# Tuning a minibinder against a HicB-like antitoxin

The target is a HicB-like antitoxin of toxin-antitoxin system domain-containing protein from Paenibacillaceae, possibly a single domain of it.

Target sequence: MSKMKFTVMIEEDKAEGDFTAYIPAIRLGARGETLEEVRKNAIDLLEMEIESAMKRGQKLPVDCALLETIEITLPVKN

Starting binder: SLKGKVVDVLARARKFENKKGEPTIILMVRLRDEEGDPAVFAGSYPYTDDKKERLKIAKAFAAAVVAKYGDLVDFDEVNKTVAEALKELDNQ

The two are predicted to dock like this:
Amino acid sequence: MSKMKFTVMIEEDKAEGDFTAYIPAIRLGARGETLEEVRKNAIDLLEMEIESAMKRGQKLPVDCALLETIEITLPVKN
Amino acid sequence: SLKGKVVDVLARARKFENKKGEPTIILMVRLRDEEGDPAVFAGSYPYTDDKKERLKIAKAFAAAVVAKYGDLVDFDEVNKTVAEALKELDNQ
């Protein structure tokens, strides 16, 4: 069985008290009340897209995300 | 986000235990419009294995999808697709 890897960006939504997940490869996101739930919902979205593409002979989604930590200097204003 | 009429609807149903330890059904649809733009809509319902109750859940969910997307999405297509997904719920 082949394995595929995808970048999933998970954020805690402190205002709503839940979590969001965004998947660049498919341009879709999910929500969940817990980290466990949002992870499972993100996996469901990926599986739905991959299964649909395979059934239809379409190109599979590919993870092209690059993650970087970028340093910025705050503007000098006191 | 959707820019036009939806032409493709996928659905998945999954059993999930919520924070209170209660079994639920999580429904998801992926909508795709004529331009290829995707959207997702999800809902959570109390778990049931009763066929009549699952048909009611499918209708309630499809109504919620139409409430959000209006005439961009067809009620009957969402309802049918979700009802089919619910039939497979207990097969994992």
């Amino acid at each position: 069985m082949s394995k595929m890897k995808f970048t999933v960006m998970i954020e805690e939504d402190k205002a709503e008290g839940d979590f969001t997940a965004y998947i660049p490869a498919i341009r879709l996101g999910a929500r969940g009340e817990t980290l466990e739930e949002v992870r499972k919902n993100a996996i469901d979205l990926l599986e739905m897209e991959i299964e649909s593409a395979m059934k239809r002979g379409q190109k599979l989604p590919v993870d092209c995300a690059l993650l970087e930590t970028i340093e910025i200097t705050l503007p000098v204003k006191n | 986000s959707l820019k036009g009429k939806v032409v493709d609807v996928l659905a998945r149903a999954r059993k999930f235990e919520n924070k209170k330890g209660e079994p639920t059904i999580i429904l998801m649809v992926r909508l795709r419009d004529e331009e290829g733009d995707p959207a997702v809509f999800a809902g959570s319902y109390p778990y049931t294995d009763d066929k009549k109750e699952r048909l009611k859940i499918a209708k309630a969910f499809a109504a919620a999808v139409v409430a959000k997307y209006g005439d961009l999405v067809d009620f009957d297509e969402v309802n049918k697709t979700v009802a089919e997904a619910l039939k497979e719920l207990d097969n994992q």

All structures and binding effects here were computed, and none was measured experimentally.

## Strand 3 and its neighbours

Round 1 made A42Q on binder strand 3, where alanine had no steady target contact. Carrying it, the binder was predicted to bind more strongly than the start, and became the running best. The glutamine lay against target A30 and R31 and hydrogen-bonded to the R31 backbone, apparently bridging a gap that alanine could not.

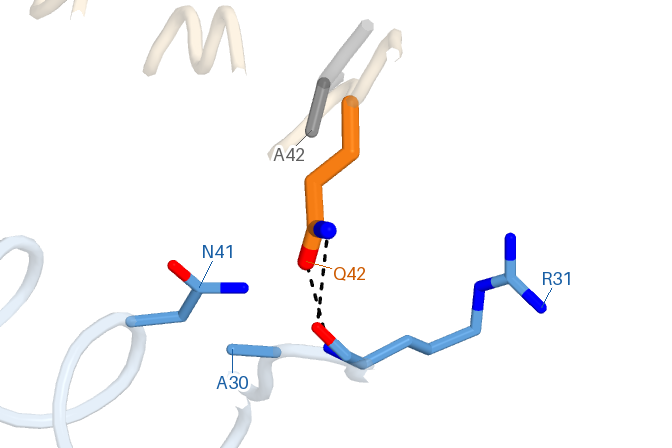
A42Q beside target A30, R31 and N41, with the old side chain gray, the new one orange and target residues blue. Here and below, any dashes link polar atoms that lie close in one sampled model; a bond that most other predictions lack is treated as absent in the text.

Round 2 combined R12H, I26L and G36Y. Binder R12 had salt-bridged target D44, E47 and E51, while I26 touched target E37 and G36 grazed target R27. Introducing these lowered predicted affinity. Histidine hydrogen-bonded to target D44 but made no salt bridges, and leucine hardly reached the target. Those losses probably outweighed a new bond from the tyrosine's backbone to target R27.

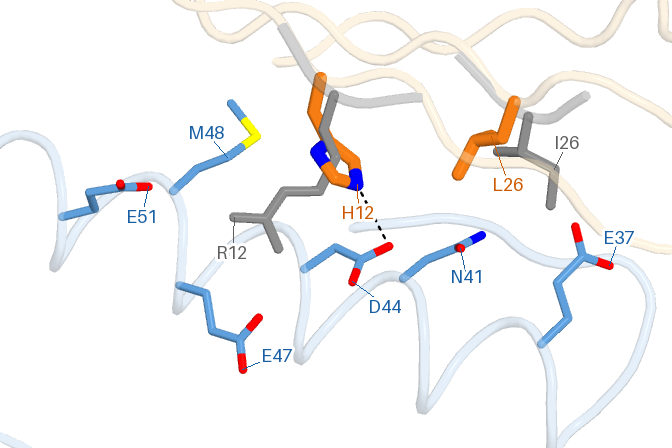
R12H and I26L near target E37, D44, E47 and E51.

Round 3 paired A11L with P38Y, replacing residues that brushed target M48 and rested on target L28, respectively. With both introduced, modelled affinity fell. The replacements kept those contacts, but binder R32 lost its salt bridge to target E49, suggesting an indirect cost.

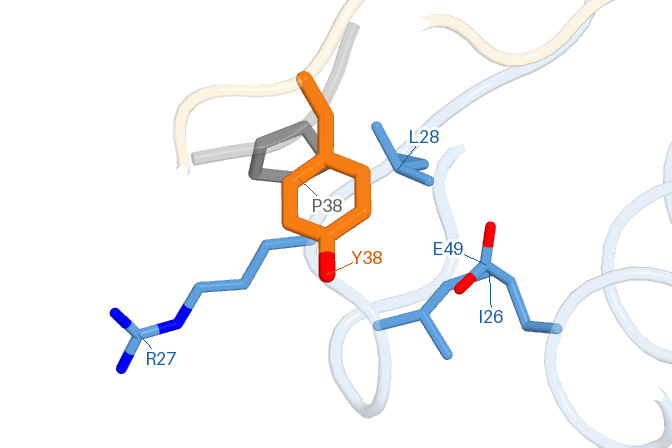
P38Y beside target R27, L28 and E49.

## Strand 1 along the target helix

Round 4 tried A11F, F16V and Q42S. Binder A11 had grazed target M48, F16 had covered target E37 and K40, and Q42 had held the target R31 backbone. Affinity was expected to decrease sharply. The complex could not be modelled reliably, leaving no contacts to show which mutation mattered.

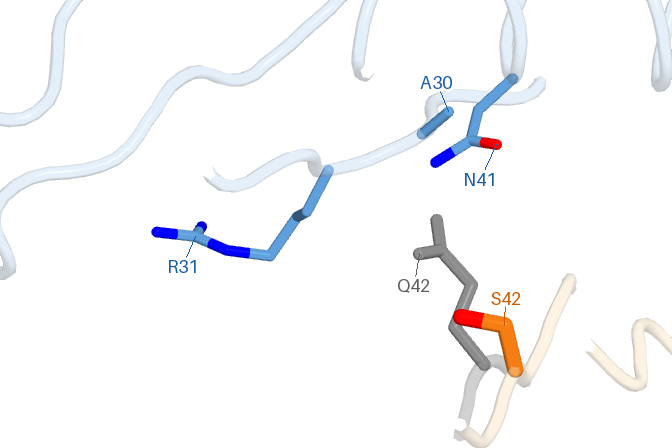
Q42S near target A30, R31 and N41.

Round 5 made R14F and Q42A, replacing the same glutamine and an arginine that engaged target K40, N41 and D44. The predicted interaction was far weaker than that of the running best. No dependable binding position emerged, though removing two polar anchors is a plausible cause.

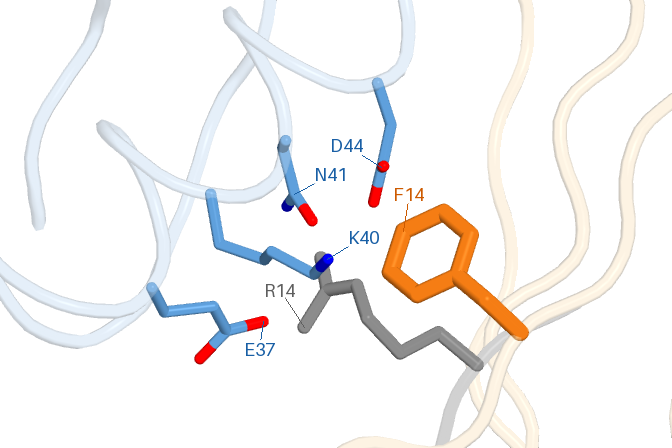
R14F among target E37, K40, N41 and D44.

Round 6 introduced K15I, F16R and A63K. Only binder F16 had made steady contact, with target E37 and K40. The mutations kept predicted affinity about level and were not carried forward. The new arginine touched target K40 and paired with D44, perhaps offsetting the bonds that binder R12 and R14 lost to target D44 and N41.

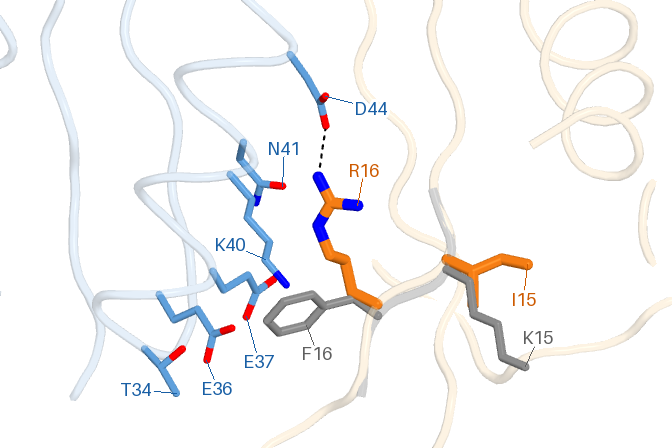
F16R and K15I near target E37, K40 and D44.

Round 7 combined L10T, R12H and Q42W. The old residues had, respectively, brushed target M48 and S52, paired with the target helix's acids, and bonded to target R31. Computed affinity fell steeply. Without a reliable complex, lost charge pairing and crowding by tryptophan remained guesses.

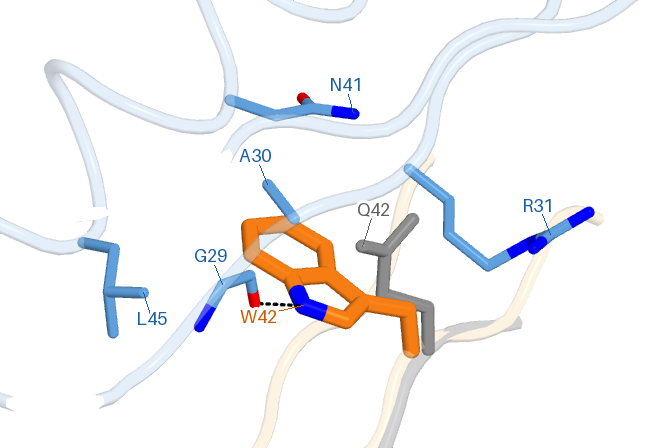
Q42W beside target A30, R31, N41 and L45.

Round 8 made L10P, K19Y and I26L. Binder L10 had skimmed target M48 and S52, loop residue K19 lay against target E33 and T34, and I26 touched target E37. A large decrease in affinity was predicted. The binder's placement was uncertain; proline, lacking a backbone NH, may have disrupted strand 1.

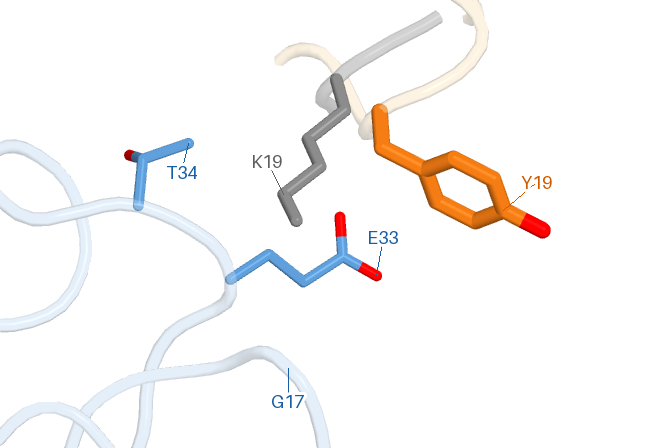
K19Y near target G17, E33 and T34.

Round 9 tried R14V, K19H and Q42E, at positions whose target partners included D44, E33 and R31, respectively. Carrying these, the binder was predicted to bind more weakly than the running best. Glutamate kept the backbone bond to target R31, and histidine bonded to target E33. Valine could not reproduce the arginine's bonds to target N41 and D44, which may explain part of the drop.

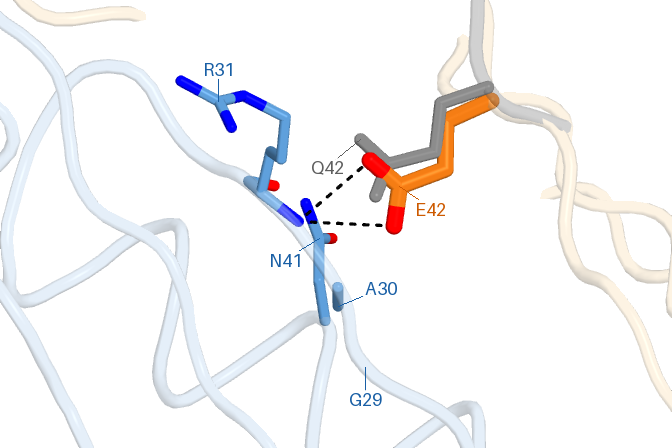
Q42E beside target G29, A30 and R31.

## Around target E49, S52 and R56

Round 10 paired D8N with D37E, replacing aspartates that salt-bridged target R56 and R27, respectively. Introducing them left predicted affinity about the same, and the running best stood. Glutamate preserved its bridge while asparagine only grazed target R56, suggesting that the R56 pairing was dispensable.

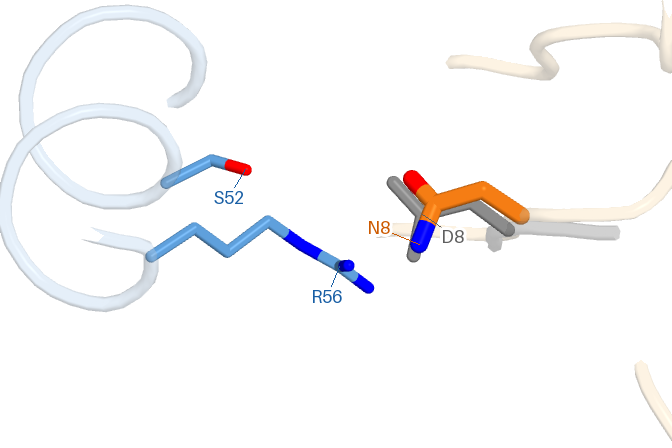
D8N near target S52 and R56.

Round 11 made D8E and R30L. Binder D8 had paired with target R56. Binder R30, on strand 2, had touched target L28 and bridged E49, but sat near the positive R56. With both introduced, predicted affinity rose sharply, giving a new running best. Leucine nestled against target M48 and E49, and binder E8 and R32 both hydrogen-bonded to target S52. Less repulsion and better nonpolar packing probably outweighed the polar bonds lost at binder R12 and R14, though neither mutation was tested alone.

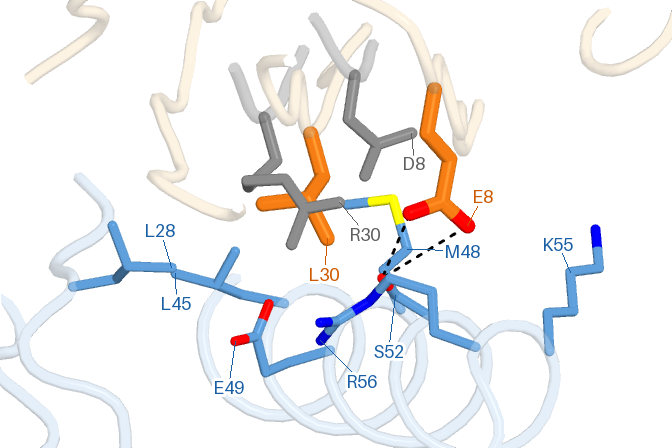
R30L and D8E among target M48, E49, S52 and R56.

Round 12 tested R32P alone. The arginine had bridged target E49, bonded to S52 and leaned on R56. Affinity was expected to decrease. Proline scarcely reached target S52 and R56, so lost polar bonds, possibly with a distorted strand 2, were the likely cause.

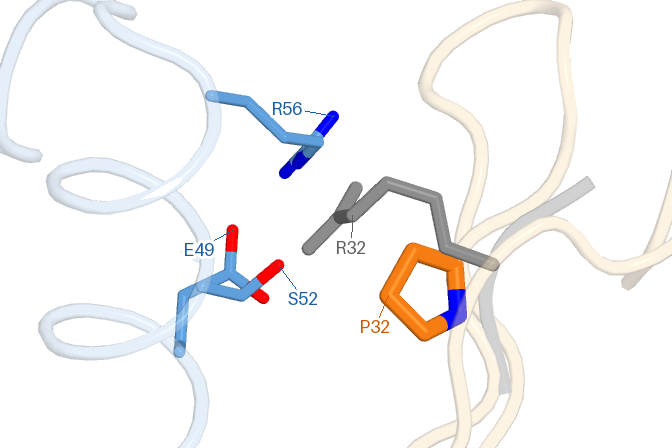
R32P beside target E49, S52 and R56.

## The helix face from target E37 to R56

Round 13 combined R14E and N18H. Binder R14 had paired with target D44 while sitting near K40, and N18 had grazed target E33. The modelled interaction was far weaker than that of the running best. Glutamate gained a bridge to target K40 but faced the negative D44, and histidine made little contact. That repulsion may have contributed, as may binder K19 losing its hydrogen bonds to target G17 and E33.

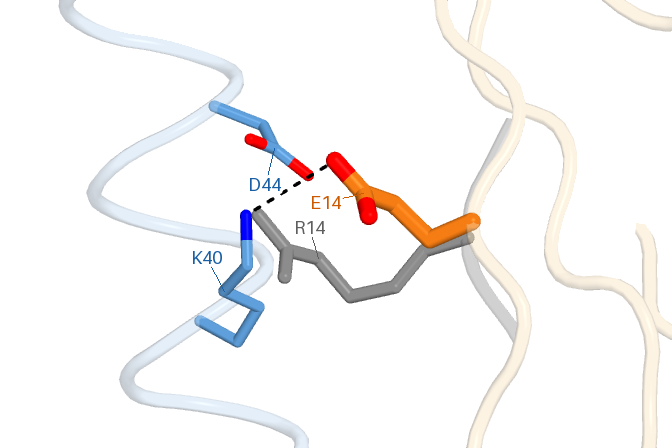
R14E beside target K40 and D44.

Round 14 made L10F, R14N and I26S. Binder L10 had rested on target M48, E51 and S52, R14 on target K40 and D44, and I26 on target E37. Introducing the three raised predicted affinity, and this became the running best. Phenylalanine extended the packing to target K55, while serine made only glancing contact. Asparagine hydrogen-bonded to both target K40 and D44, plausibly because a neutral amide can serve opposite charges without repelling either. The gain could not be assigned to one mutation.

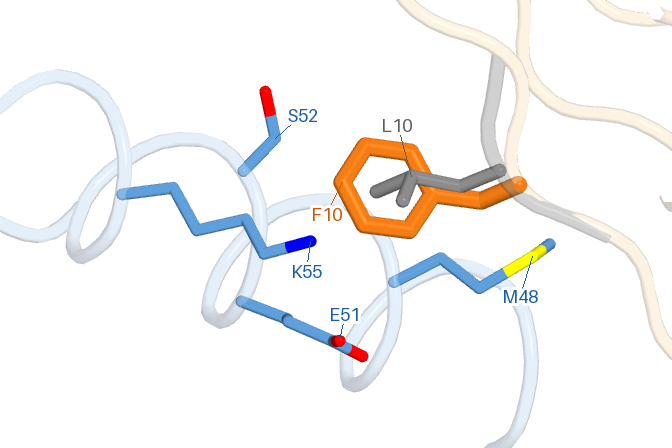
L10F against target M48, E51, S52 and K55.

Round 15 tried F16P, replacing the ring that lay on target E37 and K40. With it introduced, computed affinity fell a long way. No trustworthy complex resulted, but proline probably cost both packing and regular strand geometry.

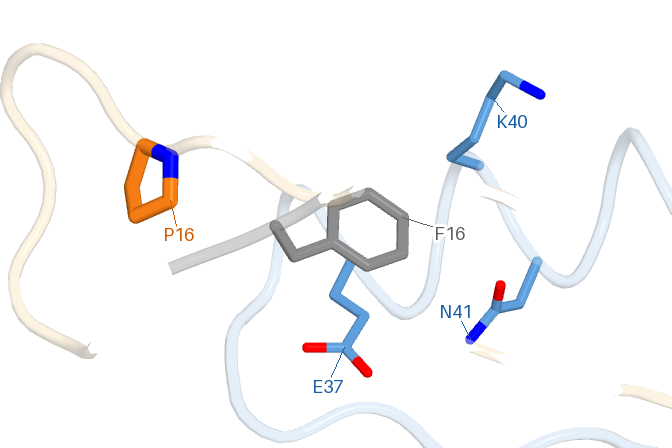
F16P, laid onto the earlier design's pose, near target E37, K40 and N41.

Round 16 combined N14E, L30H and R32N. The old residues had, respectively, bonded to target K40 and D44, covered target M48 and E49, and bonded to target E49 and S52. Affinity was expected to decrease greatly. Histidine kept the packing and bonded to target E49, but glutamate again faced target D44, and asparagine lost the arginine's bonds. Repulsion and the missing salt bridge were plausible contributors.

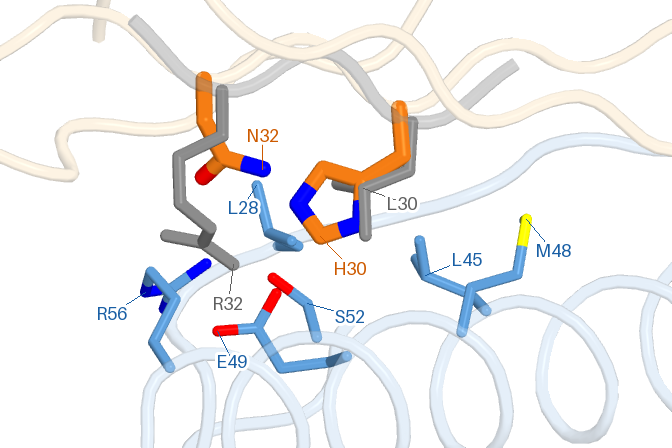
L30H and R32N near target M48, E49, S52 and R56.

## The whole interface

The best design came from round 14 and carried D8E, L10F, R14N, I26S, R30L and A42Q. It was predicted to bind far better than the start, with a confidently modelled interface.

Final binder: SLKGKVVEVFARANKFENKKGEPTISLMVLLRDEEGDPAVFQGSYPYTDDKKERLKIAKAFAAAVVAKYGDLVDFDEVNKTVAEALKELDNQ

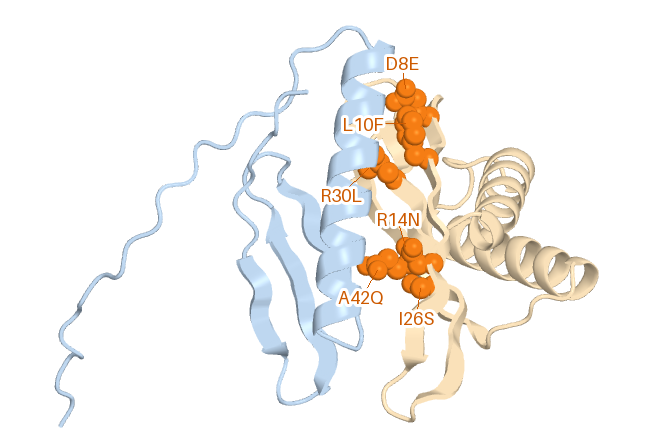
The final complex, with the target pale blue, the binder pale orange and side chains that differ from the start as orange spheres.

The predictions favor a sheet with a nonpolar centre: binder F10, M28, L30 and V40 covering the region around target L28, L45 and M48. Around it, they favor glutamine at binder position 42 to reach the target R31 backbone, a neutral amide at 14 between target K40 and D44, and arginine at 32 for target E49 and S52. Binder position 16 appears to need a side chain that reaches target K40, such as phenylalanine or possibly arginine. Binder R12, K19 and P38 seem worth keeping, though they were only changed alongside other residues.

The predictions argue against new prolines in the binder's contact strands, an acid at position 14 facing target D44 and, more tentatively, a positive charge at position 30 near target R56.